Editing a nanobody against a reductase C-terminal domain

The binder covers a surface of strands and adjoining loops, rich in aromatic side chains and dotted with charges. This surface belongs to the target, a reductase C-terminal domain-containing protein from Verrucomicrobiota. The binder is a 125-residue nanobody with three binding loops, CDR1 to CDR3.

Target sequence: MPYFWTEMFDLRLEFVGDFSLRPTRVALQGTYARKKFVARYYQGDRLRALLLSQAAPREVEAAKAELRTALGK

Starting binder: QVQLVESGGGSVQAGGSLRLSCAASGTDLDSNLVGWFRQAPGKEREGVAALFERFLFTYYADSVKGRFTVSLDNAKNTVYLQMNSLKPEDTALYYCAAVNIAGLRGASLSDYFYWGQGTQVTVSA

Co-folded model of the target and the binder:
């Protein structure tokens, strides 16, 4: 499962999953203004990737597990 | 070979506006995480704005929020930074940087950014 991270500005951004395709739907939990958020990226109804900001390690592991379940792994 | 070229810098009085450009070759910026950064003399480089157009992500540093706007002209493969209500503390060398996340595996992105050479912005009181 692809995983990357970067620290930009005052954010720690974590990228989980497949960022090779333009998403057909985006679901944002939180807001960019609060700096803590999770963006979920879908192809149709299938979750393909997540972008997390200011996430705890446990939250990142939960995101990886969510994606594995969605991909049937 | 990826190249990023900044332009549009110059001198302006406080309260004025400038638009910086970052033109790219060798990659499509709409699929890149693109950032604008700046460095003033004697200070560390700091992030100003970020755009991940394909994934609908835009972010601004608190110091520029409401005054600066980042955007992409995909036809020209060029990212802009519109800077309004400029202040003397905005004086810096401004850089654009980009990374294509889709081709990377299991690494910190800091090692994979391509950087331009910078364009100088000077804001006088």
């Amino acid at each position: 499962m692809p995983y990357f991270w970067t620290e930009m500005f005052d954010l720690r951004l974590e990228f989980v999953g497949d960022f090779s395709l333009r998403p057909t739907r985006v679901a944002l939990q939180g807001t960019y203004a609060r700096k803590k958020f999770v963006a979920r990226y879908y192809q149709g109804d299938r979750l393909r990737a997540l972008l997390l900001s200011q996430a705890a390690p446990r939250e990142v592991e939960a995101a990886k597990a969510e994606l594995r379940t969605a991909l049937g792994k | 070979q990826v190249q990023l070229v900044e332009s549009g810098g110059g001198s302006v009085q406080a309260g004025g506006s400038l638009r910086l450009s970052c033109a790219a070759s060798g990659t499509d910026l709409d699929s890149n995480l693109v950032g604008w950064f700046r460095q003033a003399p004697g200070k560390e480089r700091e992030g100003v704005a970020a755009l991940f157009e394909r994934f609908l992500f835009t972010y601004y540093a608190d110091s520029v929020k409401g005054r600066f706007t980042v955007s992409l002209d995909n036809a020209k493969n060029t990212v802009y930074l519109q800077m309004n209500s400029l202040k003397p503390e905005d004086t810096a060398l401004y850089y654009c940087a980009a990374v294509n996340i889709a081709g990377l595996r299991g690494a910190s992105l800091s090692d994979y950014f391509y950087w331009g050479q910078g364009t100088q912005v000077t804001v006088s009181a």

All structures and effects described here come from computation, not from experiment. Numbering is sequential along each chain rather than by an antibody scheme, and residues belong to the binder unless marked as the target's. Each step edits the template, meaning the best design up to that point, and is compared with it.

1. Leu104 to Arg, in CDR3, leaves the ranking about the same. Both side chains lie against target Phe4, and arginine's long aliphatic stem can plausibly stand in for leucine. The template is unchanged.

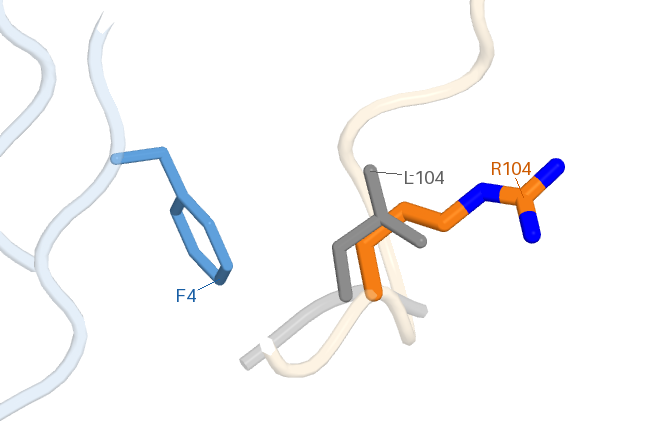
Leu104 to Arg beside target Phe4, with the old side chain gray, the new one orange and target residues blue. Only one of the repeated predictions is pictured each time, with dashes for its possible hydrogen bonds; a bond that most other predictions lack is treated as absent in the text.

2. Arg54 to Tyr, in CDR2, comes out ahead in the prediction and becomes the template. Tyrosine keeps the contact with target Arg22 without putting another positive charge next to it. That relief may explain the gain, although Asp30 loses its salt bridge to the same arginine and other contacts shift too.

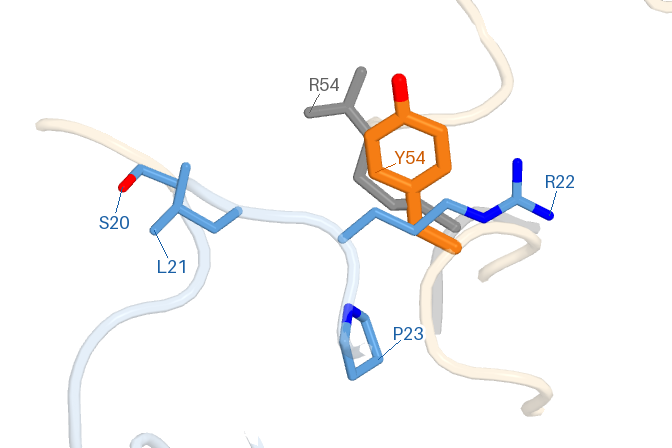
Arg54 to Tyr near target Ser20, Leu21, Arg22 and Pro23.

3. Tyr54 to Arg and Leu56 to Gly in CDR2, with Arg105 to Ser and Tyr112 to Ser in CDR3, rank about level with the template, which stays. Arg54 brings back the like charge but hydrogen-bonds to the backbone of target Ser20, and the Asp30 salt bridge returns. Gly56 keeps a backbone bond to target Tyr32 while losing target Val26. Positions 105 and 112 have little or no contact either way.

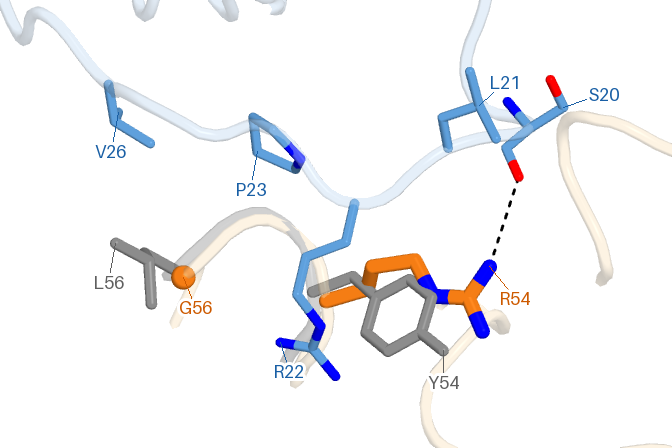
Tyr54 to Arg and Leu56 to Gly, with target Ser20, Arg22 and Val26.

4. Tyr59 to Pro, in CDR2, is predicted to destabilize the complex greatly and is dropped. Tyrosine rests against target Phe9 and Leu11 and hydrogen-bonds to the Phe9 backbone. Proline keeps only the nonpolar contact with target Phe9, and the whole binder shifts.

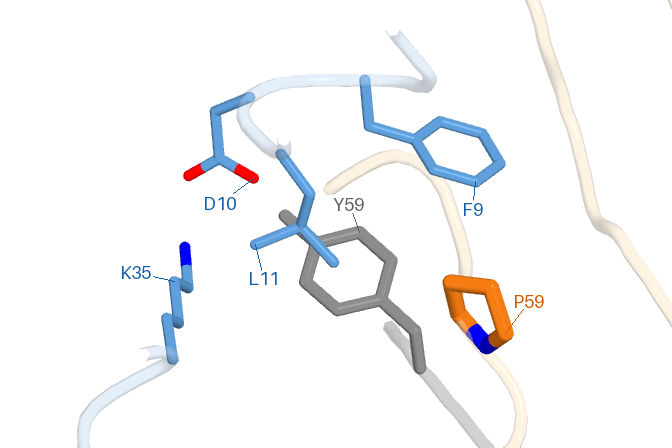
Tyr59 to Pro beside target Phe9, Asp10, Leu11 and Lys35.

5. Gly35 to Leu in CDR1, Tyr54 to Gln in CDR2, and Ala102 to Asn and Gly106 to Phe in CDR3 together rank worse and are discarded. Leu35 reaches target Met8 and Phe9, and Asn102 bonds to the backbone of target Ser20. However, Gln54 only grazes target Arg22, Phe106 adds no firm contact, and binder Phe37, Phe113 and Trp115 leave target Met8. No one edit can be blamed.

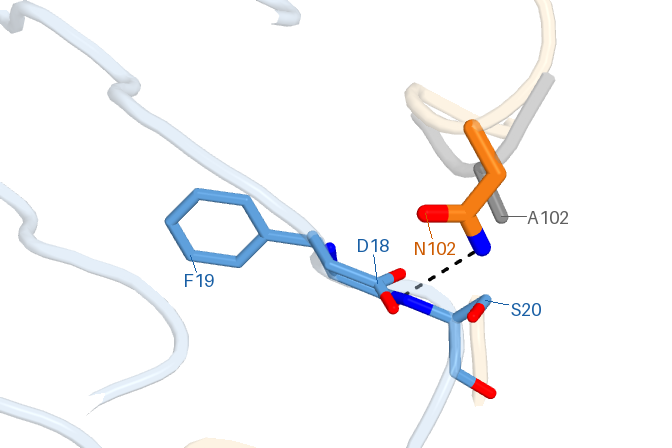
Ala102 to Asn near target Asp18, Phe19 and Ser20.

6. With Gly106 to Lys, in CDR3, the prediction hardly moves, so the template stands. Glycine brushes target Tyr3 and Phe4, and lysine brushes only the latter, suggesting that a flexible side chain fits here but contributes little.

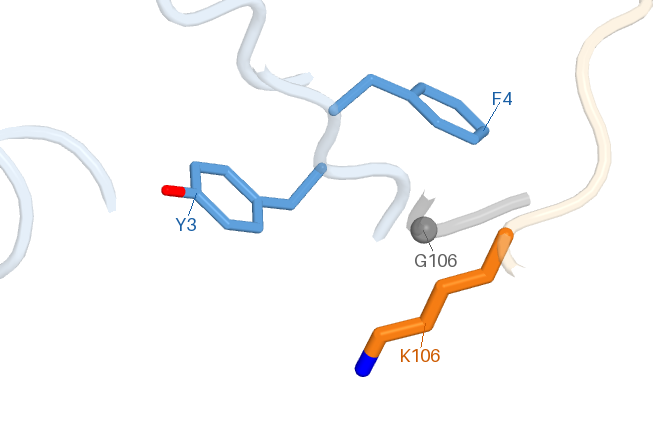
Gly106 to Lys beside target Tyr3 and Phe4.

7. Phe55 to Val, in CDR2, comes out far behind in the prediction and is not kept. The ring sits among target Phe19, Pro23 and Tyr41, with a backbone bond to the last. Valine loses these and takes over Leu56's contacts with target Val26 and Tyr32, as though the loop slips without the large ring.

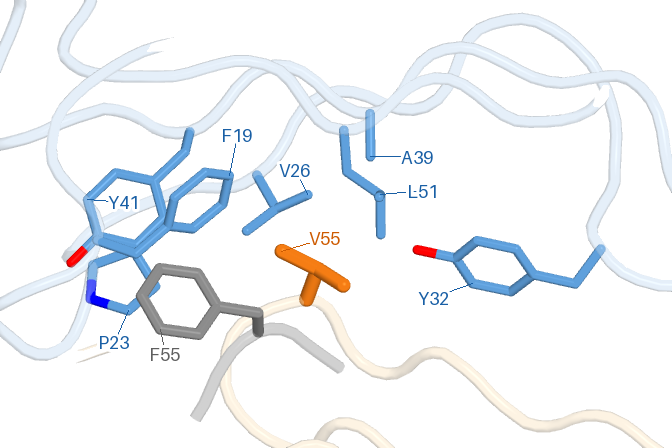
Phe55 to Val among target Phe19, Pro23, Val26, Tyr32 and Tyr41.

8. Tyr59 to Val, in CDR2, makes the modelled interface deteriorate sharply, and tyrosine stays. Like proline, valine touches target Phe9 but loses both target Leu11 and the hydrogen bond. The earlier loss therefore probably reflects tyrosine's missing reach and hydroxyl as well as any constraint proline puts on the backbone.

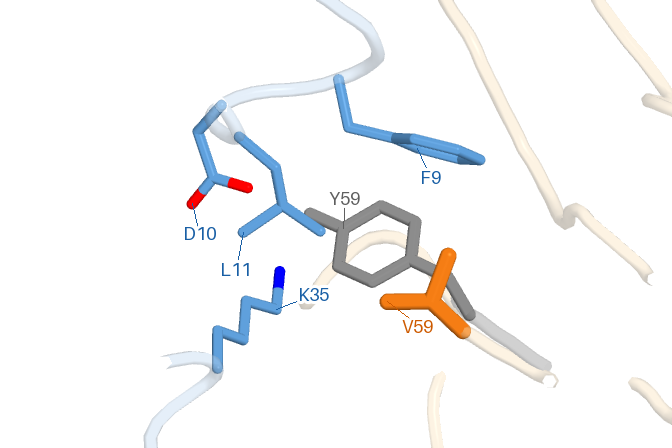
Tyr59 to Val beside target Phe9, Asp10, Leu11 and Lys35.

9. Arg105 to Phe, in CDR3, ranks worse and is set aside. Arginine only skims target Phe4, and phenylalanine finds no stable partner. The cost may be indirect, since Ala107 and Leu109 lose their backbone hydrogen bonds to target Trp5.

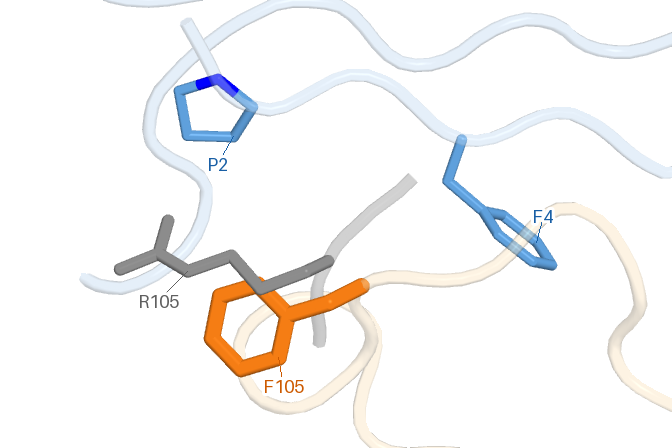
Arg105 to Phe near target Pro2 and Phe4.

10. Phe57 to Val, in CDR2, falls far behind in the prediction and is dropped. Phenylalanine nestles among target Leu13, Tyr32, Phe37 and Leu51, a hydrophobic pocket that valine is presumably too small to fill. The variant cannot be placed reliably on the target, so its contacts are unknown.

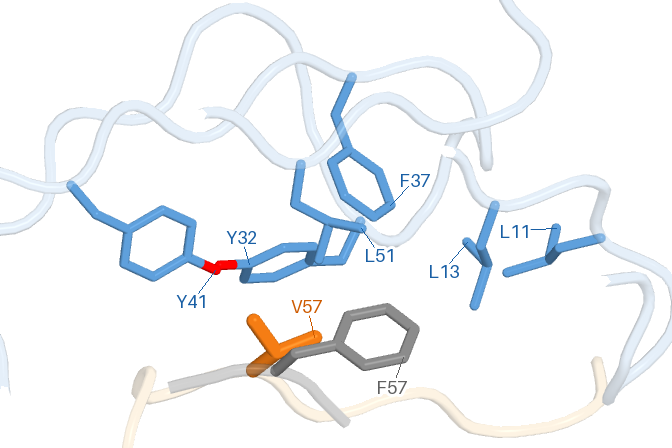
Phe57 to Val at the pocket of target Leu13, Tyr32, Phe37 and Leu51.

11. Leu33 to Ser, in CDR1, ranks far worse, and leucine is retained. In the template it lies against target Phe9, a greasy neighbour poorly suited to a small polar group. The serine variant has no trustworthy modelled position, so this explanation is tentative.

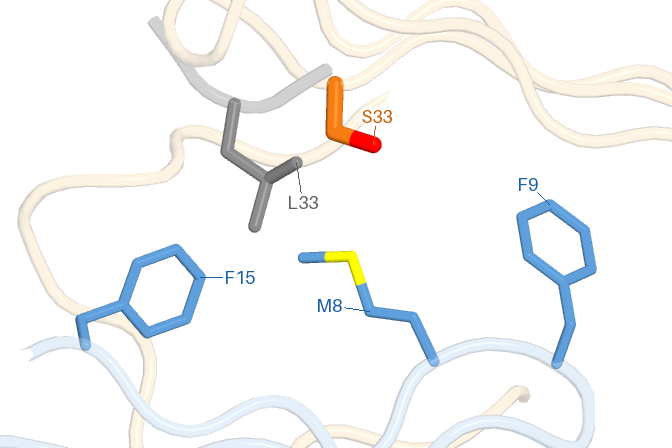
Leu33 to Ser near target Met8, Phe9 and Phe15.

12. Ser108 to Asn, in CDR3, is predicted to stabilize the complex and gives the new template. Both residues lie against target Trp5, and now the Leu109 side chain does too. A snugger fit along this strand may be responsible, though the contacts change little.

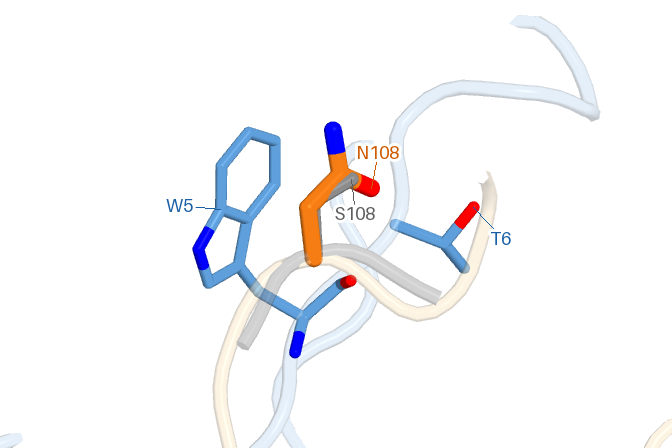
Ser108 to Asn beside target Trp5 and Thr6.

13. With Phe57 to Ile, in CDR2, the modelled interface deteriorates greatly, so the edit is dropped. Isoleucine keeps target Leu51 but loses target Leu13, Tyr32 and Phe37. Being hydrophobic is apparently not enough, and the pocket seems to need a broad ring.

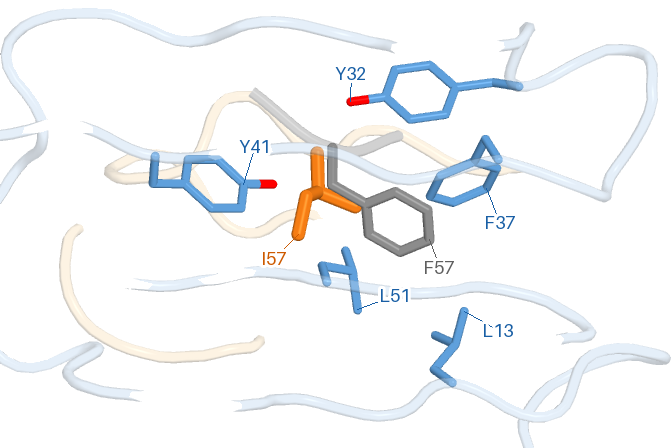
Phe57 to Ile among target Leu13, Tyr32, Phe37 and Leu51.

14. Gly106 to Ile, in CDR3, ranks far worse and is not carried forward. Glycine's light touch on target Tyr3 and Phe4 disappears, and Ser110 and Trp115 leave target Met8. Since lysine is tolerated, size alone is an unlikely cause; branching next to the backbone may distort the loop.

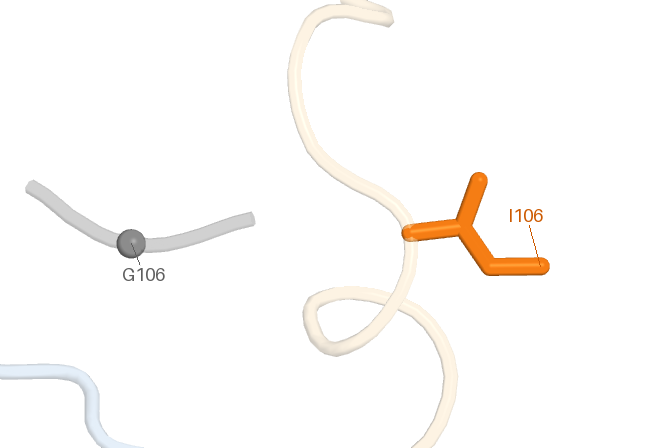
Gly106 to Ile, with the old binder laid onto the new pose and no target residue near enough to draw.

15. Leu109 to Tyr, in CDR3, comes out behind in the prediction, leaving the template as it is. Leucine fits among target Phe4, Trp5, Thr6 and Phe15 and bonds backbone to backbone with target Trp5. Tyrosine keeps only target Thr6, and Ala107 also loses its backbone bond, so the ring is probably too bulky.

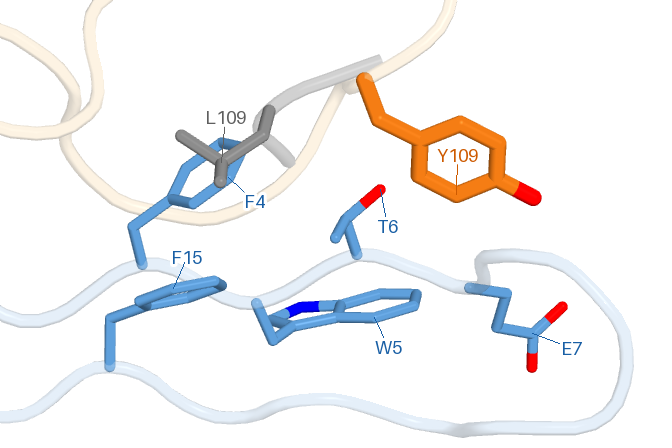
Leu109 to Tyr among target Phe4, Trp5, Thr6 and Phe15.

16. Phe52 to Leu and Tyr54 to Arg in CDR2, with Leu104 to Arg and Ala107 to Gly in CDR3, improve the modelled interface, and all four enter the template. Leu52 largely gives up the ring's contacts with target Phe15 and Phe19. Arg54 again bonds to the backbone of target Ser20 despite the nearby like charge, and Asp30 regains its salt bridge to target Arg22. Arg104 stays on target Phe4, and Gly107 keeps the backbone bond to target Trp5. The credit cannot be divided, but the best choice at 54 seems to depend on context.

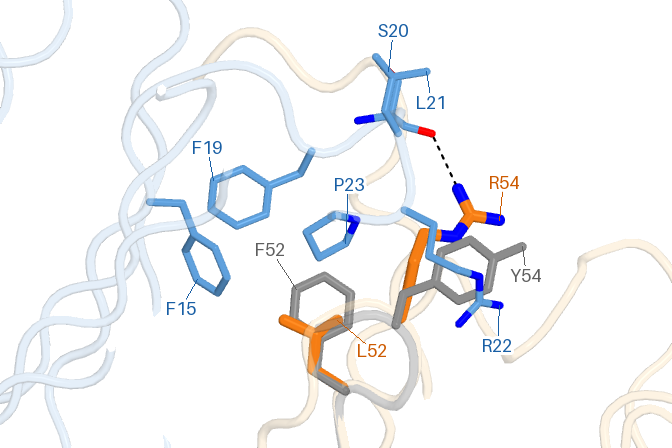
Tyr54 to Arg and Phe52 to Leu, with target Phe15, Phe19, Ser20 and Arg22.

17. Ala50 to Tyr, in CDR2, makes no clear difference to the ranking and is not adopted. Alanine touches target Met8 and Phe9. Tyrosine trades the latter for target Leu11 and hydrogen-bonds to target Asp10 and the Met8 backbone. Meanwhile Tyr59 leaves target Phe9, so gains and losses may cancel.

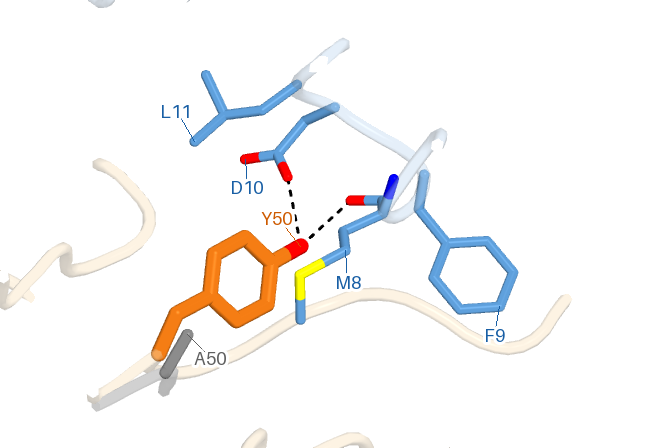
Ala50 to Tyr beside target Met8, Phe9, Asp10 and Leu11.

18. Leu109 to Gly, in CDR3, is predicted to destabilize the complex severely and is discarded. The backbone bond to target Trp5 survives, but all of leucine's side-chain contacts vanish, and new hydrogen bonds from Ser110 do not make up for it. Taken with the tyrosine result, this suggests a site that needs filling but has limited room.

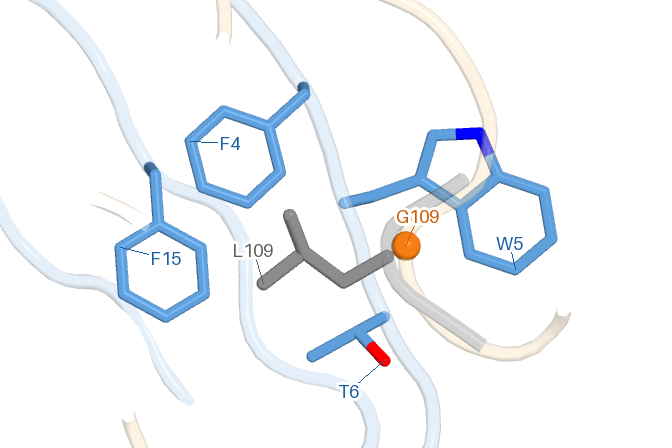
Leu109 to Gly among target Phe4, Trp5, Thr6 and Phe15.

19. Leu33 to Ile in CDR1, Phe57 to Leu in CDR2, and Ile101 to Thr and Arg105 to Asp in CDR3 rank far worse as a group, and none is kept. Ile33 moves from target Met8 to Phe15, and Leu57 retains only target Tyr32. Thr101 keeps target Phe4 but loses Phe15 and Phe19, while Asp105 keeps a backbone bond to target Tyr3 but loses Pro2. The reduced pocket contact at 57 echoes earlier steps, though its share of the loss is unknown.

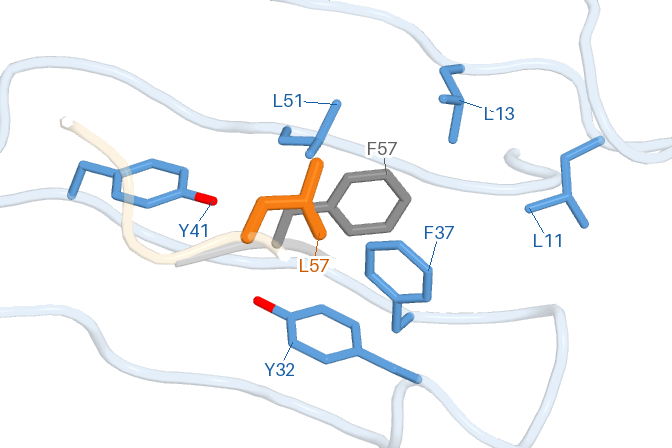
Phe57 to Leu among target Leu13, Tyr32, Phe37 and Leu51.

The best design overall is the template from step 16. It ranks far better than the start, and its interface is predicted with confidence. Position 54 is arginine again, so the net edits are Phe52 to Leu, Leu104 to Arg, Ala107 to Gly and Ser108 to Asn.

Final binder: QVQLVESGGGSVQAGGSLRLSCAASGTDLDSNLVGWFRQAPGKEREGVAALLERFLFTYYADSVKGRFTVSLDNAKNTVYLQMNSLKPEDTALYYCAAVNIAGRRGGNLSDYFYWGQGTQVTVSA

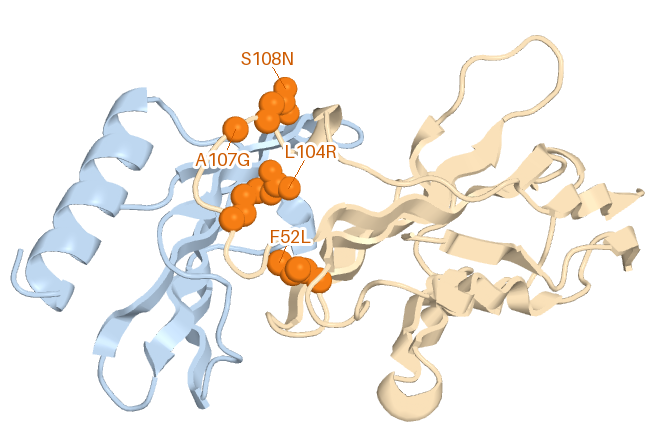
The final complex, with the target pale blue, the binder pale orange and side chains that differ from the start as orange spheres.

For this target, the predictions favor aromatic anchors in CDR2: Phe55 against target Phe19, Pro23 and Tyr41, Phe57 in the pocket of target Leu13, Tyr32, Phe37 and Leu51, and Tyr59 reaching target Phe9 and Leu11 with a hydroxyl available for hydrogen bonding. They also favor leucine at 33, near target Met8 and Phe9, and at 109, between target Phe4 and Phe15. CDR3 does best with its backbone paired to the target strand at Trp5 and with asparagine rather than serine at 108.

There is more freedom at 50 (alanine or tyrosine), 104 (leucine or arginine) and, depending on context, 54 (tyrosine or arginine). The predictions argue against shrinking the aromatic anchors, putting serine at 33, emptying or overfilling the site at 109, and placing phenylalanine at 105 or isoleucine at 106, where even a residue with little target contact can unsettle the modelled interface.